The target is a multi-ubiquitin domain-containing protein from Paenibacillus, possibly just one domain of it: MKPEDQEKDKNVQIFVNARPKTVEKKKLSYREVVELAFGSFDPNPSVVYTVTYSKGINDAKGSLVDGKDVMVHIGMVFHVTKTDKS

The starting binder is a nanobody, numbered sequentially along its chain: EVQLVESGGGVVQPGGSLRLSCVASRINLKYLEMAWYRQTPGNQRDWLATIESTGKTTYADSVKGRFTVSRDNAKNTVYLQMNSLRPEDTALYYCRDEDGGYWGQGTLVTVSS

This is the structural model for those sequences.
């Protein structure tokens, strides 16, 4: 048995709206974070998701917007709100 | 529309077992915290058990050791295994999406000799 042959994508725990979520150790897109928060993504252009994060790599924090992603870090914290501006 | 549909309720004798199912549509349970509650007439819904998207489970003291919550993400389904049932477990049982706040319609469990 070779260690690298047994390695699969490692999952890490993050927090989305104060709930623990298990994700692969990879970049997460804006839309993926919304799906983690609500289980779906509403494509209606009148719906706006506000995504912020903290405890990223090197204690990074900021906003995540559609079309962007962020590298996941163990213990990273996301806050997601949904606003319908119709 | 998001739907949660419970099933598996019925009549069982004290000491018996039942497995409840909660099937979701239009949301992906894999990412969500899911919970089971029960309600008797005239009372608030009581929390029983939670399963986090990580797989971690927590239980109310009244059911700990007797009830087990689990999930099958491929079937988009959450289960509640209920063992050593007692007459006081008689209730309408609900699953809930704790992230989105959606409830199922409930499934009735009656424990009587």
């Amino acid at each position: 048995m070779k260690p690298e042959d047994q390695e699969k994508d490692k999952n890490v725990q993050i927090f989305v709206n104060a709930r623990p979520k298990t994700v692969e150790k990879k970049k997460l897109s804006y839309r993926e974070v919304v799906e983690l928060a609500f289980g779906s993504f509403d494509p209606n252009p009148s719906v706006v998701y506000t995504v912020t994060y903290s405890k990223g790599i090197n204690d990074a924090k900021g906003s995540l917007v559609d079309g962007k992603d962020v590298m996941v870090h163990i213990g990273m914290v996301f806050h997601v709100t949904k606003t319908d501006k119709s | 529309e998001v739907q949660l549909v419970e099933s598996g309720g019925g009549v069982v004798q004290p000491g018996g077992s039942l497995r409840l199912s909660c099937v979701a549509s239009r949301i992906n349970l894999k990412y969500l915290e899911m919970a089971w509650y029960r309600q008797t007439p005239g009372n608030q819904r009581d929390w029983l058990a939670t399963i986090e998207s990580t797989g971690k489970t927590t239980y109310a003291d009244s059911v700990k050791g007797r009830f087990t919550v689990s999930r099958d993400n491929a079937k988009n389904t959450v289960y509640l295994q209920m063992n050593s049932l007692r007459p006081e477990d008689t209730a309408l049982y609900y699953c809930r999406d704790e992230d989105g706040g959606y409830w199922g319609q409930g499934t009735l469990v009656t424990v009587s000799s």

Every structure and binding outcome here comes from computation rather than experiment.

## Variant 1

The binder's Glu52, in CDR2, rests against target Pro20. Should glutamate 52 to isoleucine be considered a gain-of-binding mutation?

No, it is predicted to lose binding, and the starting design stays. No reliable pose emerges. Isoleucine might seem a good partner for a proline ring, but its branched shape may fit this spot poorly.

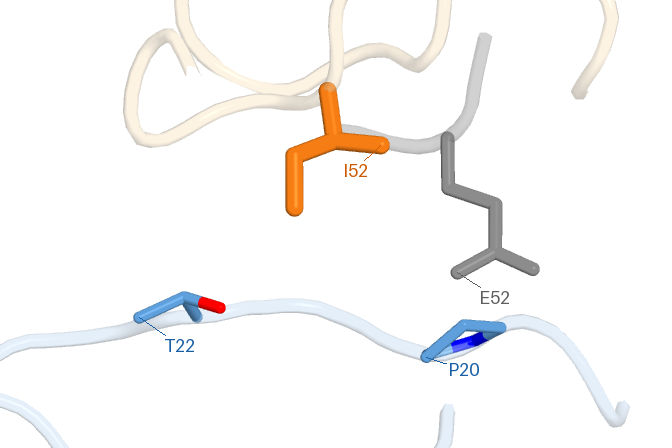
Glutamate 52 to isoleucine near target Pro20 and Thr22, with the old side chain gray, the new one orange and target residues blue. Each close-up shows one of several predicted models, with close polar atoms joined by dashes; the discussion ignores those that don't recur across predictions.

## Variant 2

In CDR1, arginine 26 to leucine and isoleucine 27 to leucine change residues that graze the target around Ser40. In CDR2, serine 53 to tyrosine and threonine 54 to glycine replace a hydrogen bond to target Pro20's backbone and packing against that proline. Is this variant going to bind worse?

Yes, worse in the prediction, so it is dropped. Its placement is uncertain. Tyrosine may be too bulky for serine's place, though no mutation is tested separately.

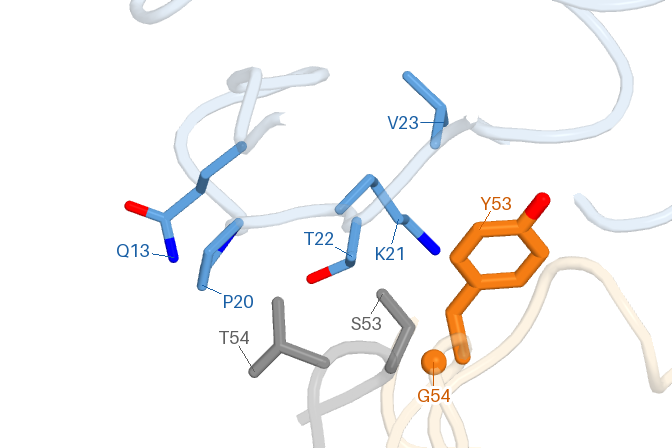
Serine 53 to tyrosine and threonine 54 to glycine near target Pro20, Lys21 and Thr22.

## Variant 3

The binder's Gly100, in CDR3, has no lasting contact with the target. What would you expect glycine 100 to asparagine to do to binding, if anything?

Probably strengthen it, according to the model, and this becomes the best design so far. Asn100 packs against target Phe38 and hydrogen-bonds to its backbone, while the binder's Ile27 settles against target Phe38 and Gly39. The amide likely reaches a backbone partner that glycine, lacking a side chain, leaves unused.

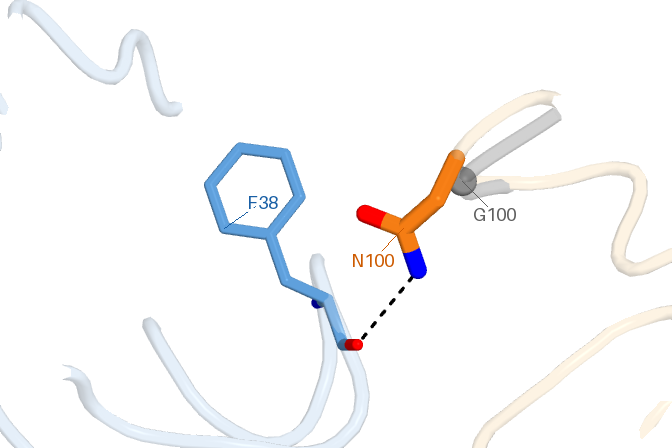
Glycine 100 to asparagine beside target Phe38.

## Variant 4

Lysine 30 to arginine, lysine 56 to alanine and glycine 101 to leucine alter binder residues without steady target contacts. Glutamate 98 to leucine alters one whose backbone hydrogen-bonds to target Arg19. Should this count as a gain-of-binding variant?

No, predicted binding falls sharply, and variant 3 stays. The model cannot place it reliably. Removing an acid near Arg19 or reshaping CDR3 with two leucines could be responsible.

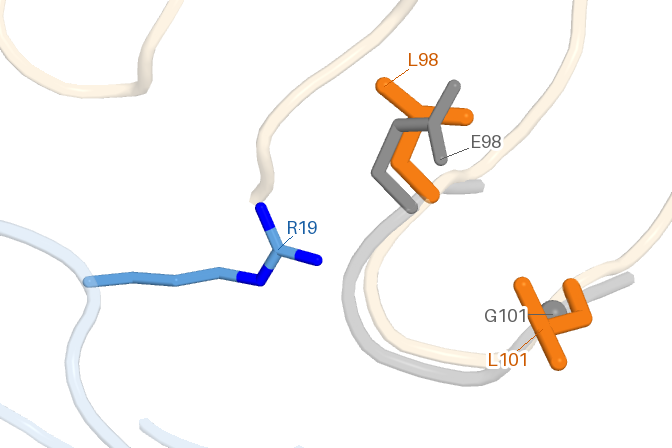
Glutamate 98 to leucine and glycine 101 to leucine, with target Arg19.

## Variant 5

The mutations are tyrosine 31 to arginine, serine 53 to arginine, glutamate 98 to aspartate and asparagine 100 to valine. Tyr31 touches target Lys21, Glu35 and Leu36; the others hydrogen-bond to target Pro20, Arg19 and Phe38, respectively. Will the variant bind worse?

Yes, far worse by prediction, and it is discarded. No convincing pose is found. The new arginines may be repelled by target Arg19 and Lys21, and valine has no side-chain group for hydrogen bonding.

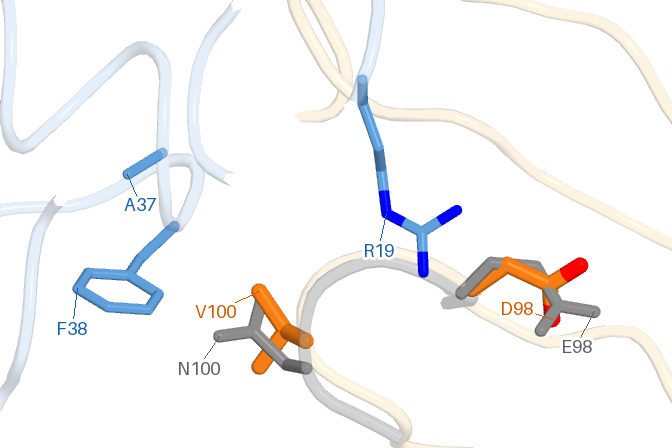
Asparagine 100 to valine and glutamate 98 to aspartate, overlaid on the earlier design's pose near target Arg19, Ala37 and Phe38.

## Variant 6

The binder's Thr54 lies against target Pro20 and Lys21. How would you expect threonine 54 to glutamate to affect binding?

It probably weakens it, the model suggests, so variant 3 remains. Glu54 packs against target Lys21 and Thr22 and hydrogen-bonds to both the backbone and side chain of Thr22. However, the binder loses Ser53's bond to target Pro20 and Asp99's salt bridge to target Lys21. In this setting, the losses appear to outweigh the gains.

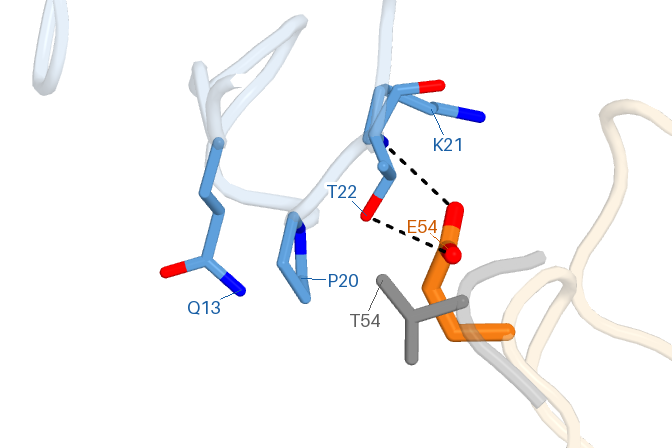
Threonine 54 to glutamate near target Pro20, Lys21 and Thr22.

## Variant 7

Threonine 54 to glutamate returns with tyrosine 31 to leucine, glutamate 33 to aspartate and aspartate 99 to asparagine. Thr54 and Tyr31 contact the target as before, Glu33 forms a salt bridge with target Arg19, and Asp99 bridges to both Arg19 and Lys21. Is this a gain-of-binding variant?

Yes, it is predicted to gain binding and becomes the best design so far. Leu31 keeps the backbone bond to target Lys21 and packs against Glu35 and Gly39. Asp33 retains the salt bridge, Glu54 again bonds to target Thr22, and Asn99 hydrogen-bonds to target Arg19 and the Ala37 backbone. The binder gives up Ile27's contact with Phe38 and Ser53's bond to Pro20.

Glu54 alone was unfavorable, so its partners presumably compensate or change its setting. Unlike aspartate, Asn99 can donate a side-chain hydrogen bond, which may help, but the credit belongs to the set.

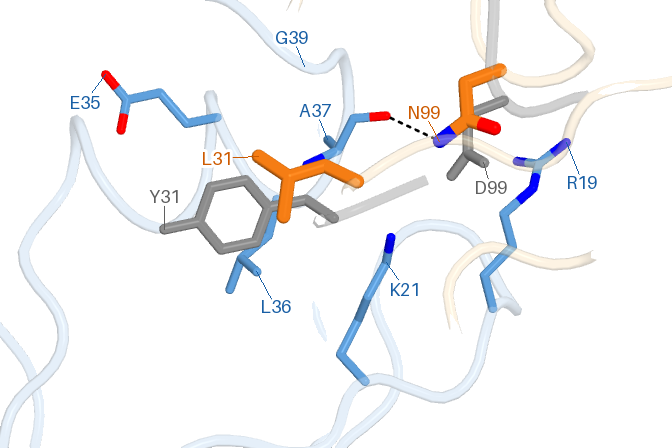
Aspartate 99 to asparagine and tyrosine 31 to leucine near target Arg19, Lys21, Glu35 and Ala37.

## Variant 8

The binder's Ile27 rests on target Gly39, and Asp33 pairs with target Arg19. Are isoleucine 27 to proline and aspartate 33 to glutamate going to make binding worse?

Yes, much worse in the model, and variant 7 stays. The pose is unresolved. Glu33 formed the salt bridge in earlier designs, so proline, which restricts the CDR1 backbone, is the likelier cause.

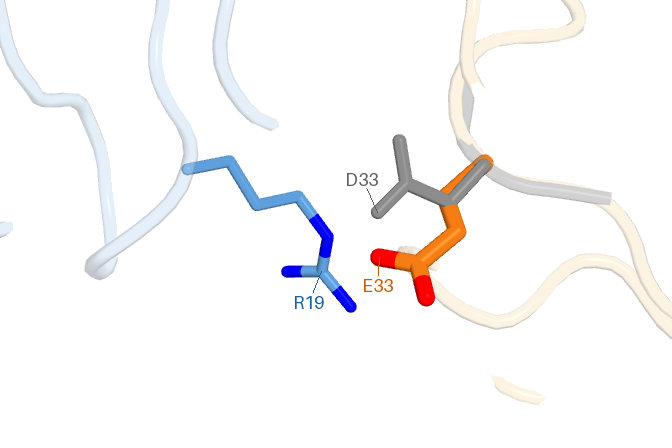
Aspartate 33 to glutamate, overlaid on the earlier design's pose beside target Arg19.

## Variant 9

The binder's Asn28 makes a backbone-to-backbone hydrogen bond with target Gly39, while Leu31 touches target Lys21, Glu35 and Gly39. What would you expect from asparagine 28 to tyrosine with leucine 31 to methionine?

Probably much weaker binding, by prediction, so neither is kept. No dependable pose results. Backbone bonds need close approach, which the new side chains may disturb.

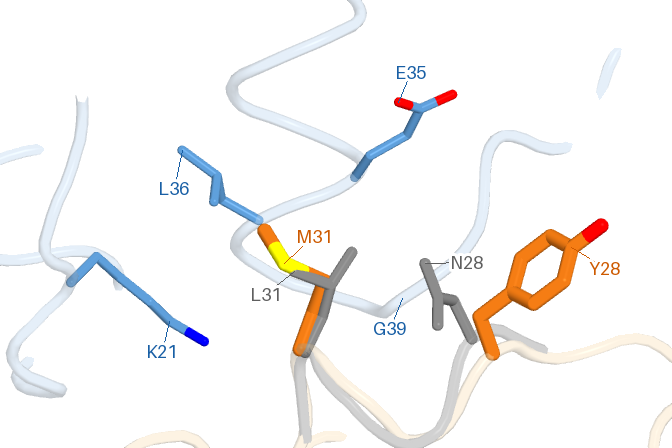
Leucine 31 to methionine and asparagine 28 to tyrosine, overlaid on the earlier design's pose near target Lys21, Glu35 and Gly39.

## Variant 10

Asparagine 28 to threonine, asparagine 99 to valine and asparagine 100 to leucine replace residues bonded to target Gly39, to Arg19 and Ala37, and to Phe38, respectively. Tyrosine 102 to arginine changes one that brushes target Lys82. Does this variant gain binding?

No, the model predicts a large loss, and it is set aside. It has no trustworthy placement. Valine and leucine cannot reproduce the amides' hydrogen bonds, a plausible contributor.

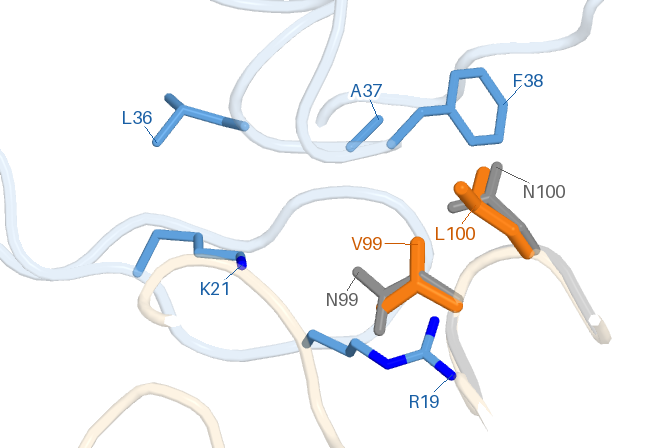
Asparagine 99 to valine and asparagine 100 to leucine, overlaid on the earlier design's pose near target Arg19, Ala37 and Phe38.

## Variant 11

The binder's Leu32 packs against target Phe38 and Gly39, and Ser53 now only skims target Pro20 and Lys21. Will leucine 32 to isoleucine with serine 53 to aspartate bind worse?

Yes, far worse as modelled, leaving variant 7 in place. The binding geometry is uncertain. Isoleucine's earlier branch point may spoil the packing, or aspartate may sit badly near the binder's Glu52 and Glu54.

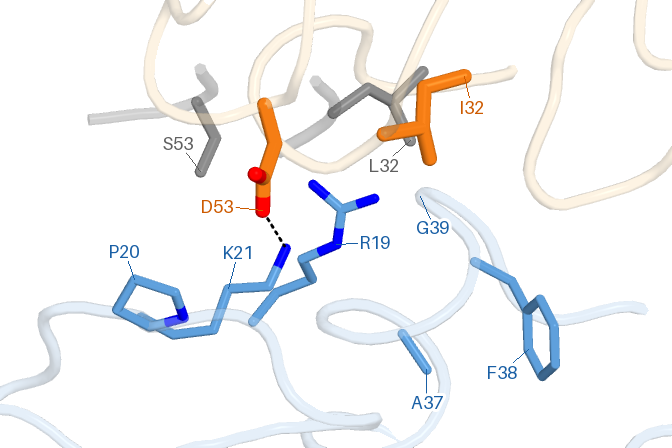
Leucine 32 to isoleucine and serine 53 to aspartate near target Pro20, Lys21, Phe38 and Gly39.

## Variant 12

The binder's Arg26 and Tyr102 only brush target Ser40 and Lys82, respectively. What should arginine 26 to methionine with tyrosine 102 to serine do to binding, if anything?

Probably strengthen it, the model says, making this the best design so far. Met26 still only grazes Ser40, and Ser102 has no steady target contact. The contacts do not explain the gain.

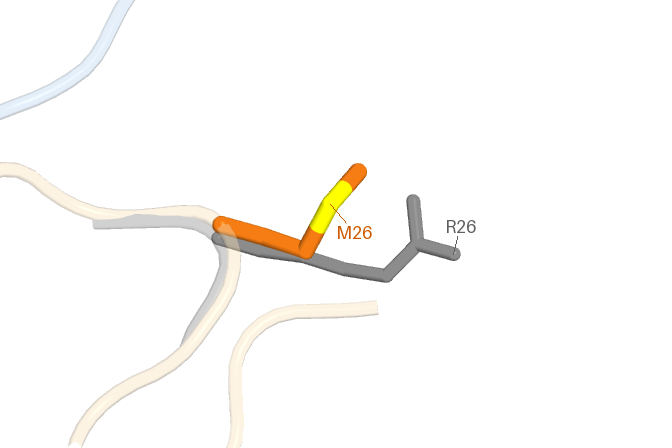
Arginine 26 to methionine, with no target residue close enough to draw.

## Variant 13

Isoleucine 27 to threonine changes the residue resting on target Gly39, and aspartate 33 to glutamate lengthens the partner of target Arg19. Should this be considered a gain-of-binding variant?

No, it loses predicted binding, and variant 12 stays. Thr27 hydrogen-bonds to the Gly39 backbone, Glu33 keeps the salt bridge, and the binder's Leu31 adds contact with target Leu36. Nonpolar packing at 27 or the shorter acid at 33 may matter more than these additions.

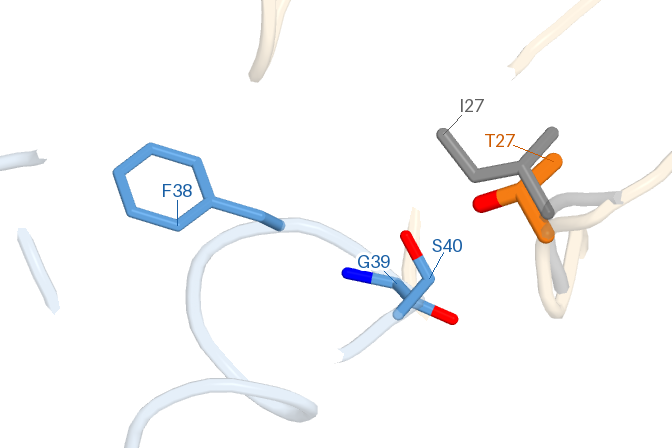
Isoleucine 27 to threonine near target Phe38, Gly39 and Ser40.

## Variant 14

The binder's Leu31 touches target Lys21, Glu35 and Gly39, and Asn99 bonds to target Arg19 and Ala37. Are leucine 31 to isoleucine and asparagine 99 to aspartate going to worsen binding?

Yes, greatly, in the prediction, so both are dropped. No reliable pose appears. Aspartate served in earlier designs, but this one may depend on the amide's bond to Ala37, or on leucine's shape.

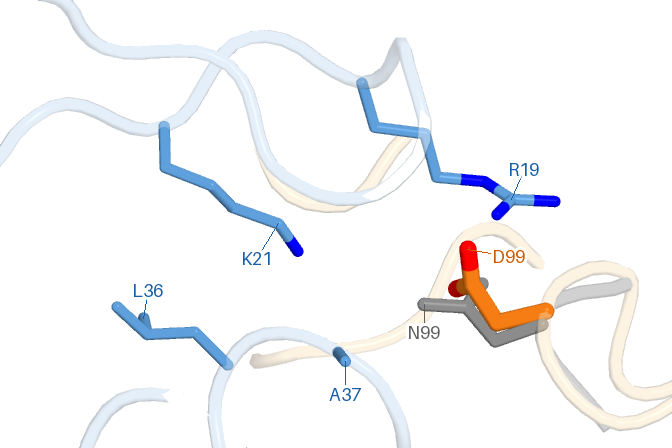
Asparagine 99 to aspartate, overlaid on the earlier design's pose near target Arg19, Lys21 and Ala37.

## Variant 15

The mutations are methionine 26 to leucine, isoleucine 27 to asparagine, aspartate 33 to glutamate and asparagine 100 to phenylalanine. The old residues meet target Ser40 (faintly), Gly39, Arg19 and Phe38, respectively. What would you expect of binding?

Probably a steep drop, as computed, and variant 12 remains. The model finds no settled pose. Phenylalanine might stack with Phe38, but its ring cannot bond to that backbone, and the other mutations may contribute.

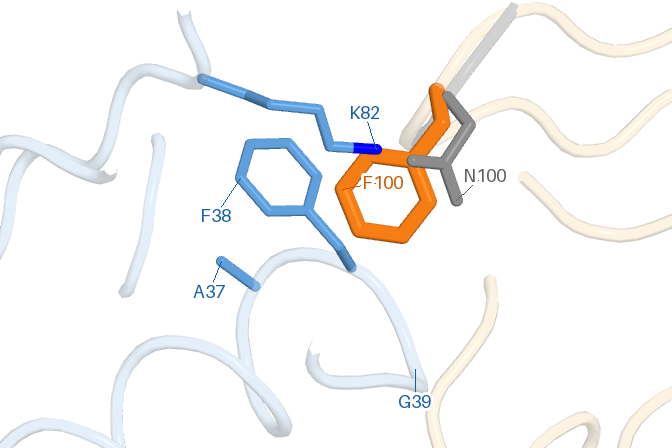
Asparagine 100 to phenylalanine, overlaid on the earlier design's pose near target Ala37, Phe38 and Gly39.

## Variant 16

Asparagine 99 to aspartate and asparagine 100 to glycine restore the starting CDR3 residues, replacing amides bonded to target Arg19, Ala37 and Phe38. Is this a gain-of-binding variant?

No, it is predicted to lose heavily and is not kept. Its pose is undetermined. Together with variant 3, this suggests that the amides help anchor CDR3 to the target's backbone.

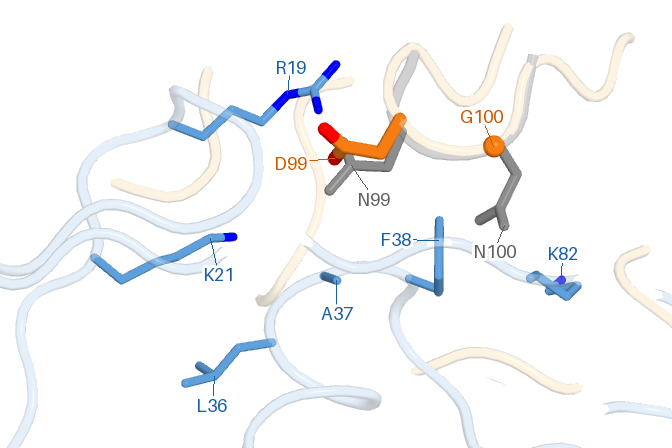
Asparagine 99 to aspartate and asparagine 100 to glycine, overlaid on the earlier design's pose near target Arg19, Ala37 and Phe38.

## Variant 17

Leucine 31 to isoleucine and serine 53 to alanine alter residues that both now hydrogen-bond to target Lys21. Glutamate 54 to proline and asparagine 99 to glutamate replace partners of target Thr22 and of Arg19 and Ala37. Will this variant bind worse?

Yes, far worse by prediction, and it is discarded. It cannot be placed with confidence. Alanine and proline remove CDR2's hydrogen-bonding side chains while CDR3 loses an amide, so several losses may combine.

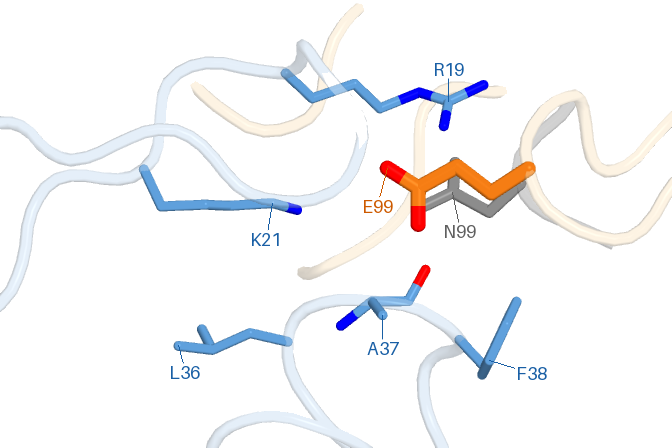
Asparagine 99 to glutamate, overlaid on the earlier design's pose near target Arg19, Lys21 and Ala37.

## What the target wants

The best design overall is variant 12, which also carries the mutations of variants 3 and 7: EVQLVESGGGVVQPGGSLRLSCVASMINLKLLDMAWYRQTPGNQRDWLATIESEGKTTYADSVKGRFTVSRDNAKNTVYLQMNSLRPEDTALYYCRDENNGSWGQGTLVTVSS

It is predicted to bind far better than the start, with a confidently modelled interface.

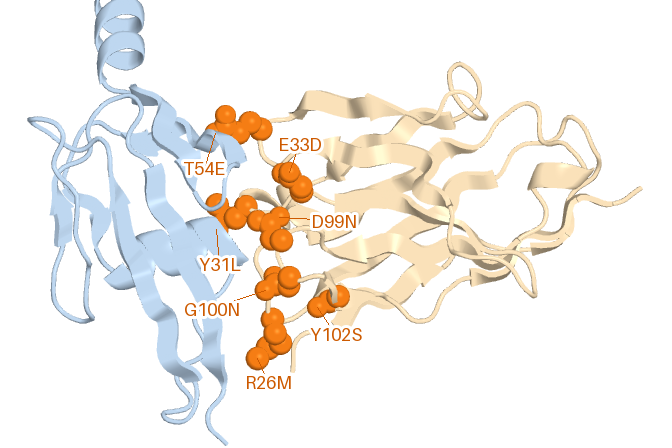
The final complex, with the target pale blue, the binder pale orange and side chains that differ from the start as orange spheres.

Along the target's Arg19–Thr22 strand, the predictions favor polar partners. The binder's Asp33 pairs with Arg19, Ser53 bonds to Lys21, and Glu54 bonds to Thr22, although Glu54 was favored only in combination. The backbones of binder residues 98 and 31 add bonds to Arg19 and Lys21.

At the target's Glu35–Gly39 helix end and loop, they favor aliphatic packing from binder Ile27, Leu31 and Leu32, with Asn28's backbone bonded to Gly39. In CDR3 they favor small amides: Asn99 links target Arg19 and Ala37, and Asn100, the only mutation to help when tested alone, holds Phe38.

The predictions discourage isoleucine at 52. Less certainly, since these changes came in groups, they also discourage replacing either CDR3 amide, putting bulky or charged residues at 53, adding arginine or proline at the interface, and swapping leucine 31 or 32 for isoleucine.